Client: Which surface of the target does this binder cover?

Consultant: It covers a loop and the neighbouring helices of a chorismate mutase family protein from Rhodococcus, a surface that mixes nonpolar patches with charged side chains.

Client: Here is the target sequence: MDDTNGRNGAGRTDRTIHREVSAPHAHDELESLREELDRIDGQLLDSVRDRIDVCARIAVVKRRSAIPMMQPRRVGAVHEHARSYAQRHDLSVDFLRNLYDLLIAETCRVEDAIIDAVEPPDELGVRVRAVGGD

And here is the starting 89-residue minibinder: GLLTPAEYNRLRFEAIDALIAELNRRFPDVPDEFFLSPASAPLVRRAAQEAKVVVRRRFLAENAGHDPEEMEQVVEDAFRQFGIAFRGP

Co-folded model of the target and the binder:
């Protein structure tokens, strides 16, 4: 966090600082940032896993309750959520909509596996958890 | 000539938005609970197929200045993604 914008407020009109890249500190800083990114990526992947687990439980509820899998109002709501979030956080609307498309595609694949199995969710395997009930 | 990745994606989401709008136009005063009933499924499926026909025709006409094979791919990708999202949670 810069405090007072001292570089701009120093009365300098057009001073250019010629500084060659200082290799030792740049390498360490880059390595530190990569470690931070790896940590964040782990959190992201955990959230994706958890989202798939919840969607699988929703699919079981839909099947058990005879609720149609095709929910047209949900499509609009998901894309509006992505648009609203991107605008509030200065992110790309198209990027977040693409991200949701990928997530939904995977949940639909998992959903289809549940419907075809016609069995309790705990028999579907690795990341699909037992339904905690309705 | 060909679309950049950003242009392709923008057009794809324009087609998705057009499809959502067309489908919503076919259920203007229906409460959300209607879609929880099994009776809604064949009606929604039919409306979605009809909306795809209308939107495809309109979208290709509106974008006739682009390469037609590329525009067909944009629309196909949009409708495939819509169909997947349509079945989401």
């Amino acid at each position: 966090m810069d405090d007072t914008n001292g570089r701009n407020g120093a009365g300098r009109t057009d001073r250019t600082i010629h500084r060659e890249v200082s290799a030792p500190h740049a390498h360490d800083e880059l390595e530190s940032l990569r470690e931070e990114l790896d940590r964040i990526d782990g959190q992201l992947l955990d959230s994706v896993r958890d989202r798939i687990d919840v969607c699988a439980r929703i699919a079981v509820v839909k099947r058990r309750s005879a609720i149609p899998m095709m929910q047209p109002r949900r499509v609009g709501a998901v894309h509006e959520h992505a648009r609203s979030y991107a605008q509030r956080h200065d992110l790309s609307v198209d990027f977040l909509r693409n991200l949701y498309d990928l997530l939904i595609a995977e949940t639909c694949r998992v959903e289809d596996a549940i419907i075809d199995a016609v069995e309790p969710p705990d028999e579907l395997g690795v990341r699909v958890r037992a339904v905690g009930g309705d | 000539g060909l679309l950049t990745p950003a242009e392709y994606n923008r057009l794809r989401f324009e087609a998705i938005d057009a499809l959502i709008a067309e489908l919503n136009r076919r259920f203007p005063d229906v409460p959300d609970e209607f879609f929880l009933s099994p009776a809604s499924a064949p009606l929604v499926r039919r409306a979605a197929q009809e909306a795809k026909v209308v939107v495809r025709r309109r979208f290709l006409a509106e974008n006739a200045g682009h390469d037609p094979e590329e525009m067909e791919q944009v629309v196909e990708d949009a409708f495939r993604q819509f169909g997947i999202a349509f079945r989401g949670p």

How is each trial judged?

Consultant: Each is compared with the parent, the best design so far. All structures and outcomes are computed predictions, with nothing measured in a lab.

Client: What does the binder mutation P28A do?

Consultant: Predicted binding is improved, and Ala28 is carried forward. Neither proline nor alanine keeps a steady target contact from this loop, so contacts do not explain the gain. Removing proline's backbone constraint may help the loop settle.

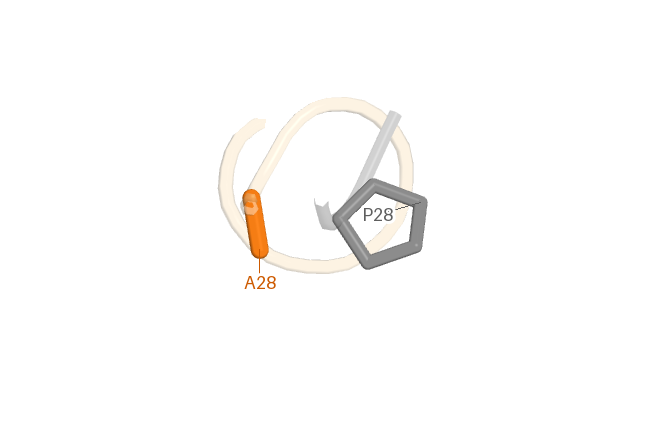
P28A, with no target residue near enough to draw; close-ups show old side chains in gray, new ones in orange and target residues in blue. Each close-up shows one of several predicted models, with close polar atoms joined by dashes; some don't hold up in repeat predictions, and the text doesn't count them.

Client: What about F27L/S37K?

Consultant: The pair gives a predicted gain and joins the parent. In binder helix 1, Leu27 keeps phenylalanine's backbone hydrogen bond to target Arg73 and adds packing against target Pro72, whose ring may suit the smaller side chain. The binder's loop residue 37 only grazes the target as serine or lysine. Contacts also shift elsewhere, and neither mutation can be credited alone.

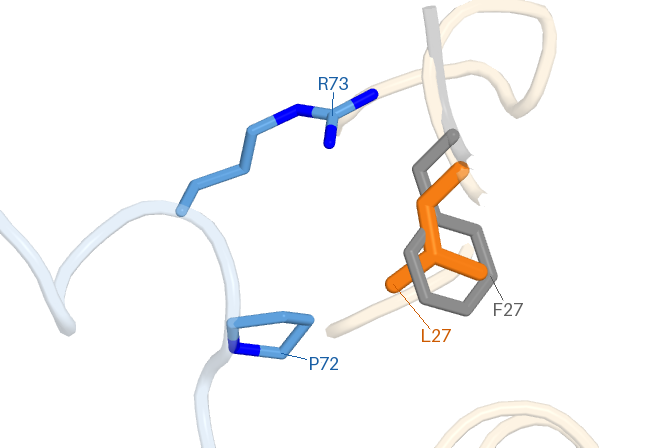
F27L beside target Pro72 and Arg73, with the old binder laid onto the new pose.

Client: How does I84L fare?

Consultant: Predicted affinity rises, so Leu84 stays. In binder helix 4, Ile84 rests against target Ile104 and Ala105, whereas leucine meets Ala105 and Cys108. Leucine branches farther from the backbone and generally favors helices more, so it may fit this nonpolar patch more comfortably.

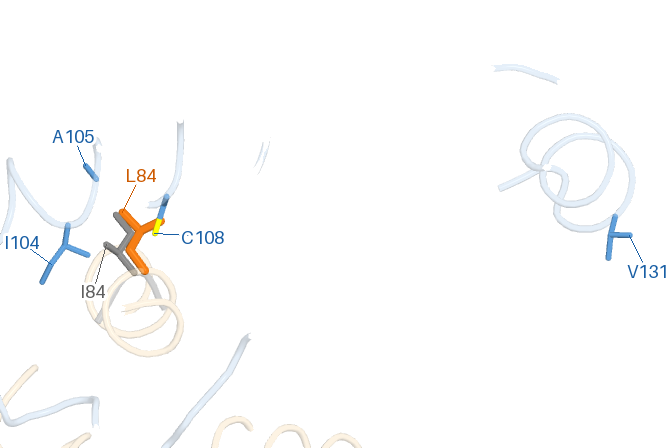
I84L near target Ile104, Ala105 and Cys108.

Client: And R12K/A28P?

Consultant: That is a large predicted loss, and the parent stands. In binder helix 1, Arg12 hydrogen-bonds to target Asn98 and forms a salt bridge with target Asp101. Lysine keeps only the hydrogen bond, perhaps because its single amine cannot span both partners as arginine's broad tip does. Restoring the binder's Pro28 also undoes an earlier gain, so both mutations may contribute.

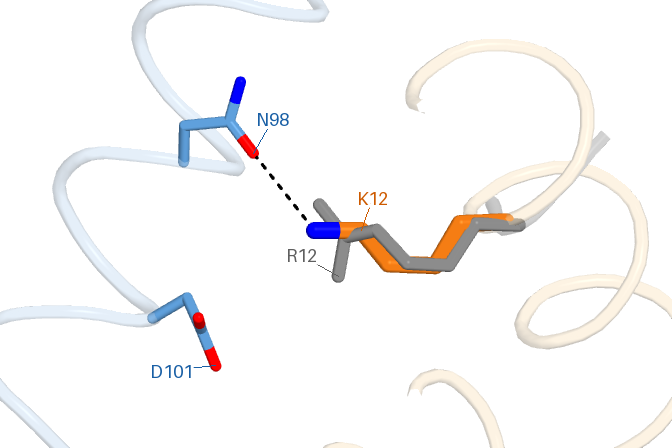
R12K beside target Asn98 and Asp101.

Client: What happens with F86L?

Consultant: It is predicted to be beneficial and is carried forward. Leu86, in binder helix 4, retains phenylalanine's packing against target Met70 and Pro72 and the hydrogen bond between its backbone and that of target Gln71. It also reaches target Val75, which suggests that a compact, branched side chain nestles here better than a flat ring.

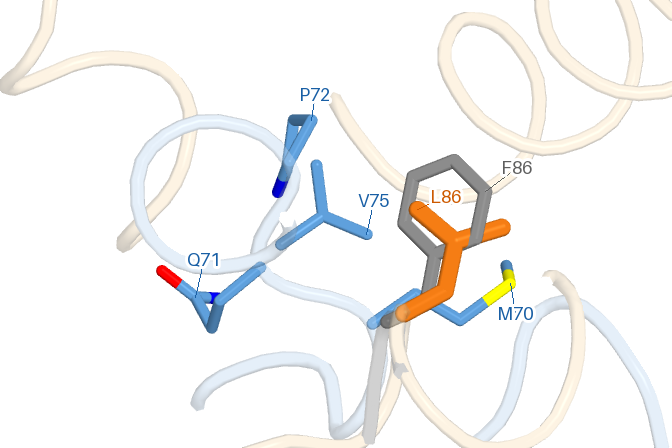
F86L among target Met70, Gln71, Pro72 and Val75.

Client: How does D32L/Q81N compare?

Consultant: Predicted binding is reduced, so neither is kept. In binder helix 2, Leu32 still lies against target Arg73 but cannot form aspartate's salt bridge, and binder Val30 loses its backbone hydrogen bond to that arginine. In binder helix 4, the shorter Asn81 touches target Asp101 without glutamine's hydrogen bond. Any of these polar losses could matter.

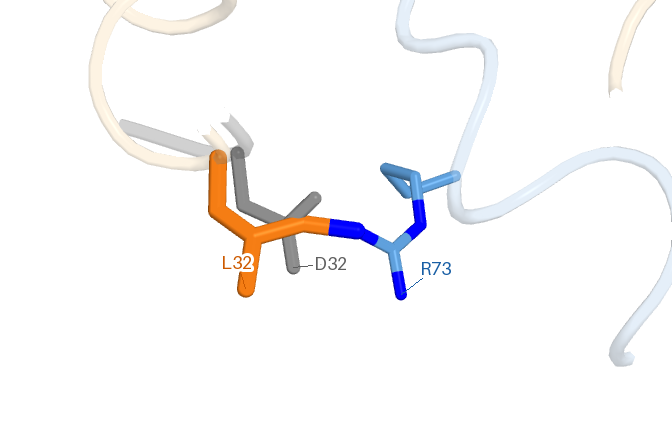
D32L next to target Arg73.

Client: What does L36D do?

Consultant: Predicted binding is unchanged, and the parent keeps Leu36. Either residue at this helix 2 position only brushes the target loop around Ile67 and Pro68, probably leaving enough water exposure to accommodate a charge.

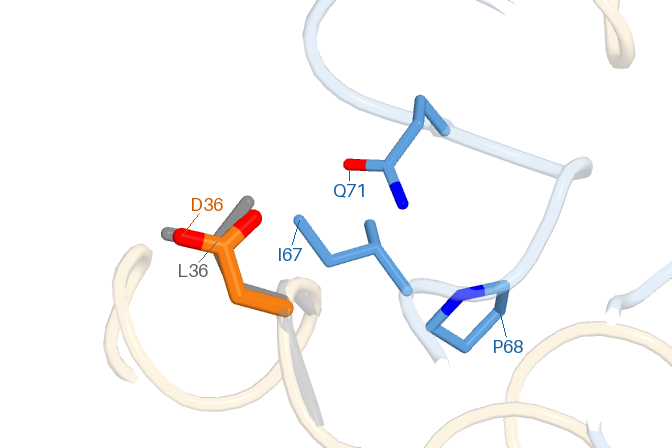
L36D near target Ile67, Pro68 and Gln71.

Client: And A85D?

Consultant: It is predicted to be neutral and is not adopted. Ala85, in binder helix 4, makes only glancing contact with target Val75 and Ile104. Aspartate gains a hydrogen bond to target His79 but sits near the negative target Asp101, while binder Phe82 loses contact with Val75. These effects may cancel.

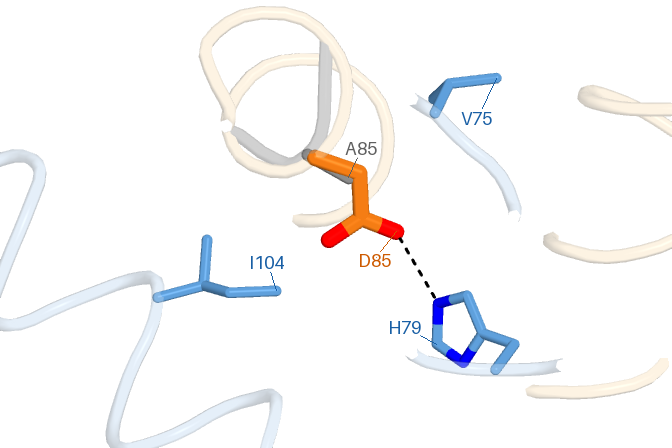
A85D with target Val75, His79 and Ile104.

Client: What comes of R12A/Q81M?

Consultant: Predicted affinity falls, and the pair is dropped. The binder's Ala12 loses arginine's links to target Asn98 and Asp101, while its Met81 lies against Asp101 without glutamine's hydrogen bond. This patch appears to prefer polar partners, though the two effects cannot be separated. The loss is smaller than with R12K/A28P, hinting that the missing salt bridge is only part of that trial's story.

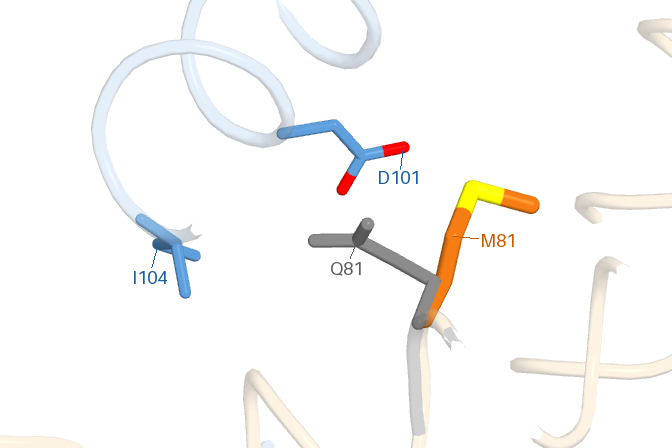
Q81M near target Asp101 and Ile104.

Client: How about F13H?

Consultant: Predicted affinity holds about level, so Phe13 remains. From binder helix 1, phenylalanine covers target Arg97, Asn98 and Asp101. Histidine instead packs against target Asp94 and Arg97 and hydrogen-bonds to Asp94 and Asn98. Binder Asn9 also bonds to Asn98, while binder Phe82 leaves target Val75. New polar contacts may simply offset lost packing.

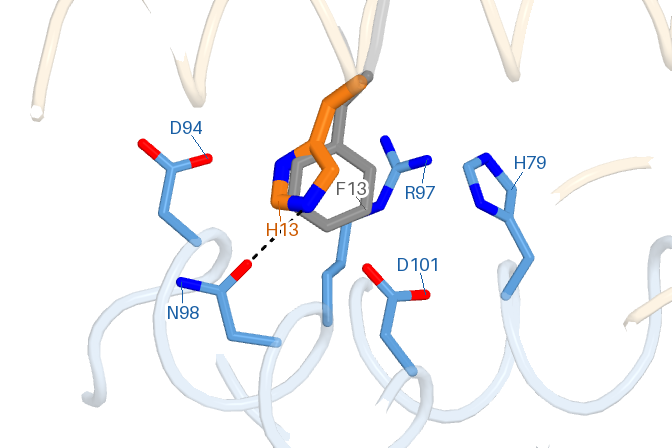
F13H facing target Asp94, Arg97, Asn98 and Asp101.

Client: What is the result of D17E/L27K?

Consultant: Predicted binding is sharply reduced, and the parent is retained. In binder helix 1, Asp17 forms salt bridges with target Arg83 and Arg97, but the longer glutamate pairs only with Arg97. The binder's Lys27 keeps leucine's contacts and also leans on target Arg73, bringing like charges together. The lost bridge, the repulsion or both may be responsible.

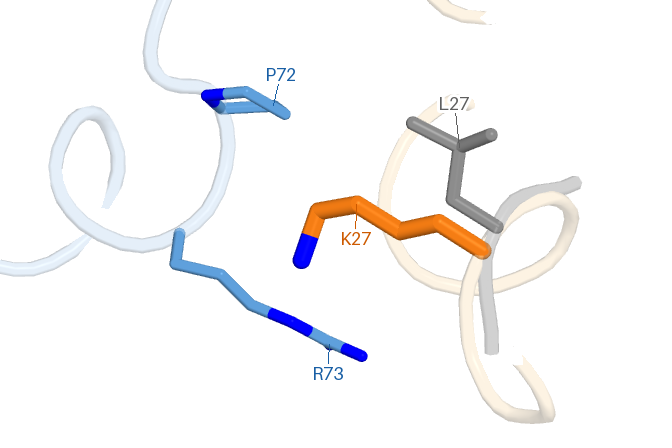
L27K beside target Pro72 and Arg73.

Client: And N9Y?

Consultant: It is predicted to be deleterious and is set aside. Asn9, in binder helix 1, only skims target Asp94 and Asn98. Tyrosine packs against Asn98, but binder Phe82 loses target Val75. That contact also disappears in neutral trials, so the contacts offer no clear explanation.

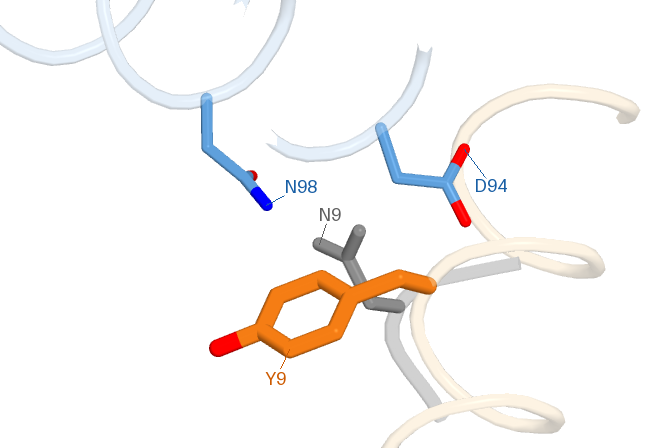
N9Y near target Asp94 and Asn98.

Client: What does I16D change?

Consultant: There is no clear predicted gain or loss, and Ile16 stays. In binder helix 1, isoleucine hardly reaches target Arg97, while aspartate sits near the like-charged target Asp101. Binder Arg12 loses its hydrogen bond to target Asn98, and binder Phe13 trades Asn98 and Asp101 for target Asp94. The contacts do not reveal why this is tolerated.

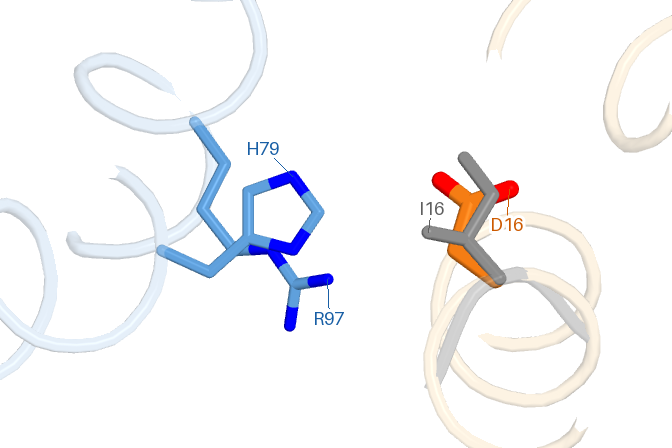
I16D near target His79 and Arg97.

Client: What happens with L84I?

Consultant: Predicted affinity falls steeply, so the parent keeps Leu84. Isoleucine touches target Ile104 as well as leucine's partners, Ala105 and Cys108, while binder Phe82 loses target Val75. Both directions of this swap favor leucine, suggesting that shape or helix preference matters more than touching extra residues.

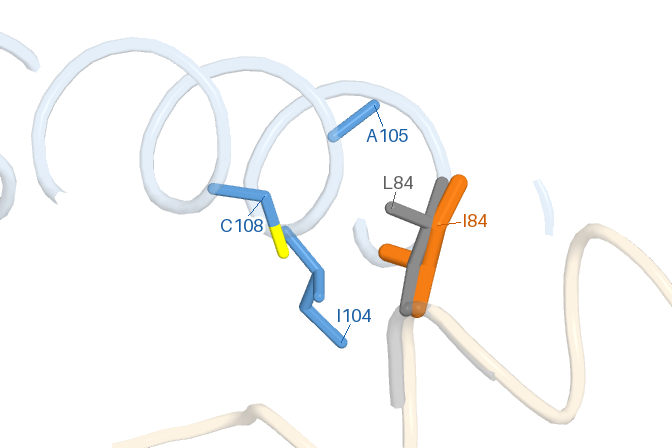
L84I against target Ile104, Ala105 and Cys108.

Client: How does R45L fare?

Consultant: The mutation is predicted to be neutral and is not kept. From binder helix 3, arginine and leucine alike only graze target Met70, so the nonpolar replacement probably buries little new surface.

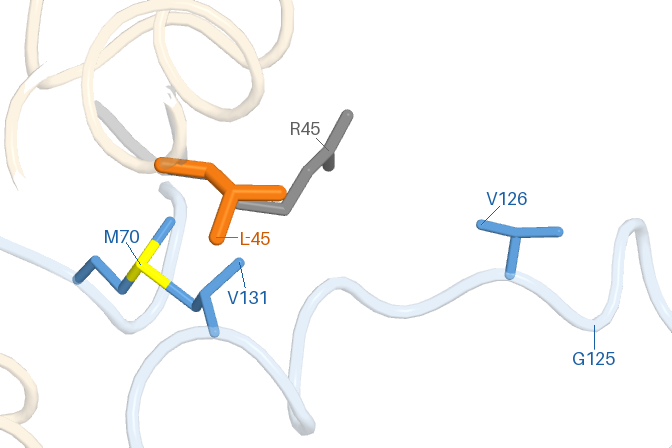
R45L with target Met70, Gly125, Val126 and Val131.

Client: And P38M?

Consultant: Predicted binding is unchanged, leaving Pro38 in place. Proline in binder helix 3 rests on target Ala66, and methionine extends that contact to target Pro68. The extra packing may be too shallow to repay the cost of ordering a flexible side chain.

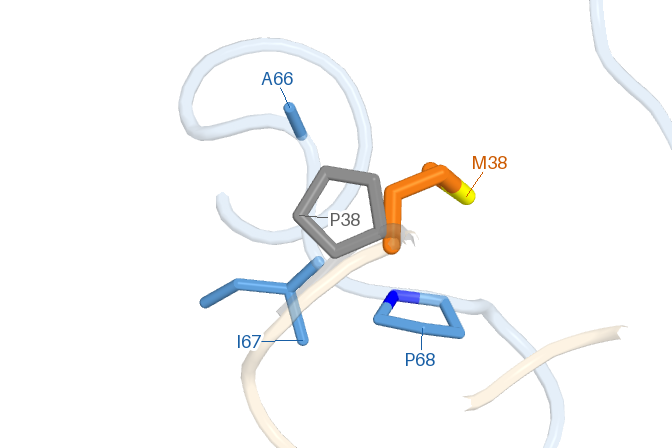
P38M beside target Ala66, Ile67 and Pro68.

Client: What about F13W/Q81K?

Consultant: This trial gives a predicted loss, and neither mutation is adopted. The binder's Trp13 still covers target Arg97 and Asp101, adds target His79 and hydrogen-bonds to target Asn98. Its Lys81, despite a complementary charge, loses glutamine's hydrogen bond and scarcely reaches Asp101. Every trial replacing Gln81 loses that bond and fares worse, which is suggestive, although each includes another mutation.

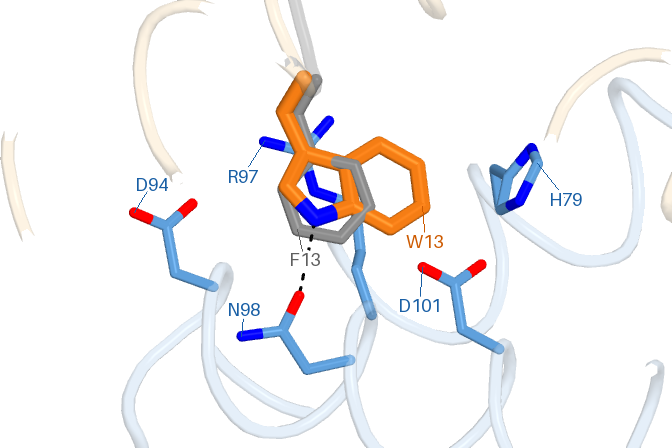
F13W among target His79, Arg97, Asn98 and Asp101.

Client: Which design is best overall?

Consultant: The one carrying F27L/P28A/S37K/I84L/F86L, a large predicted gain over the start, with a confidently modelled interface. Its sequence is: GLLTPAEYNRLRFEAIDALIAELNRRLADVPDEFFLKPASAPLVRRAAQEAKVVVRRRFLAENAGHDPEEMEQVVEDAFRQFGLALRGP

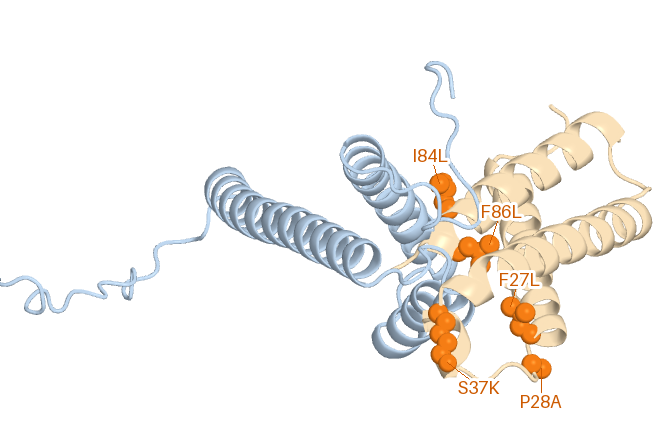
The whole final complex, with the target pale blue, the binder pale orange and side chains that differ from the start as orange spheres.

Client: What does this target want from a binder?

Consultant: The predictions favor well-fitted leucines on the nonpolar patches: binder Leu84 against target Ala105 and Cys108, and binder Leu86 against target Met70, Pro72 and Val75. They also favor alanine over proline at binder position 28. The binder's Leu27 on target Pro72 fits the pattern, though its gain comes jointly with Lys37.

Around that packing, they favor polar partners of suitable reach: binder Arg12 and Gln81 for target Asp101, binder Asp17 for target Arg83 and Arg97, and binder Asp32 for target Arg73. The evidence for these comes from paired mutations. Binder positions 13, 16, 36, 38, 45 and 85 each tolerate a substitution without predicted benefit.

On the binder, the predictions argue against isoleucine at 84, proline at 28 and tyrosine at 9 and, less certainly, against a positive charge at 27 or replacements that break those polar pairings.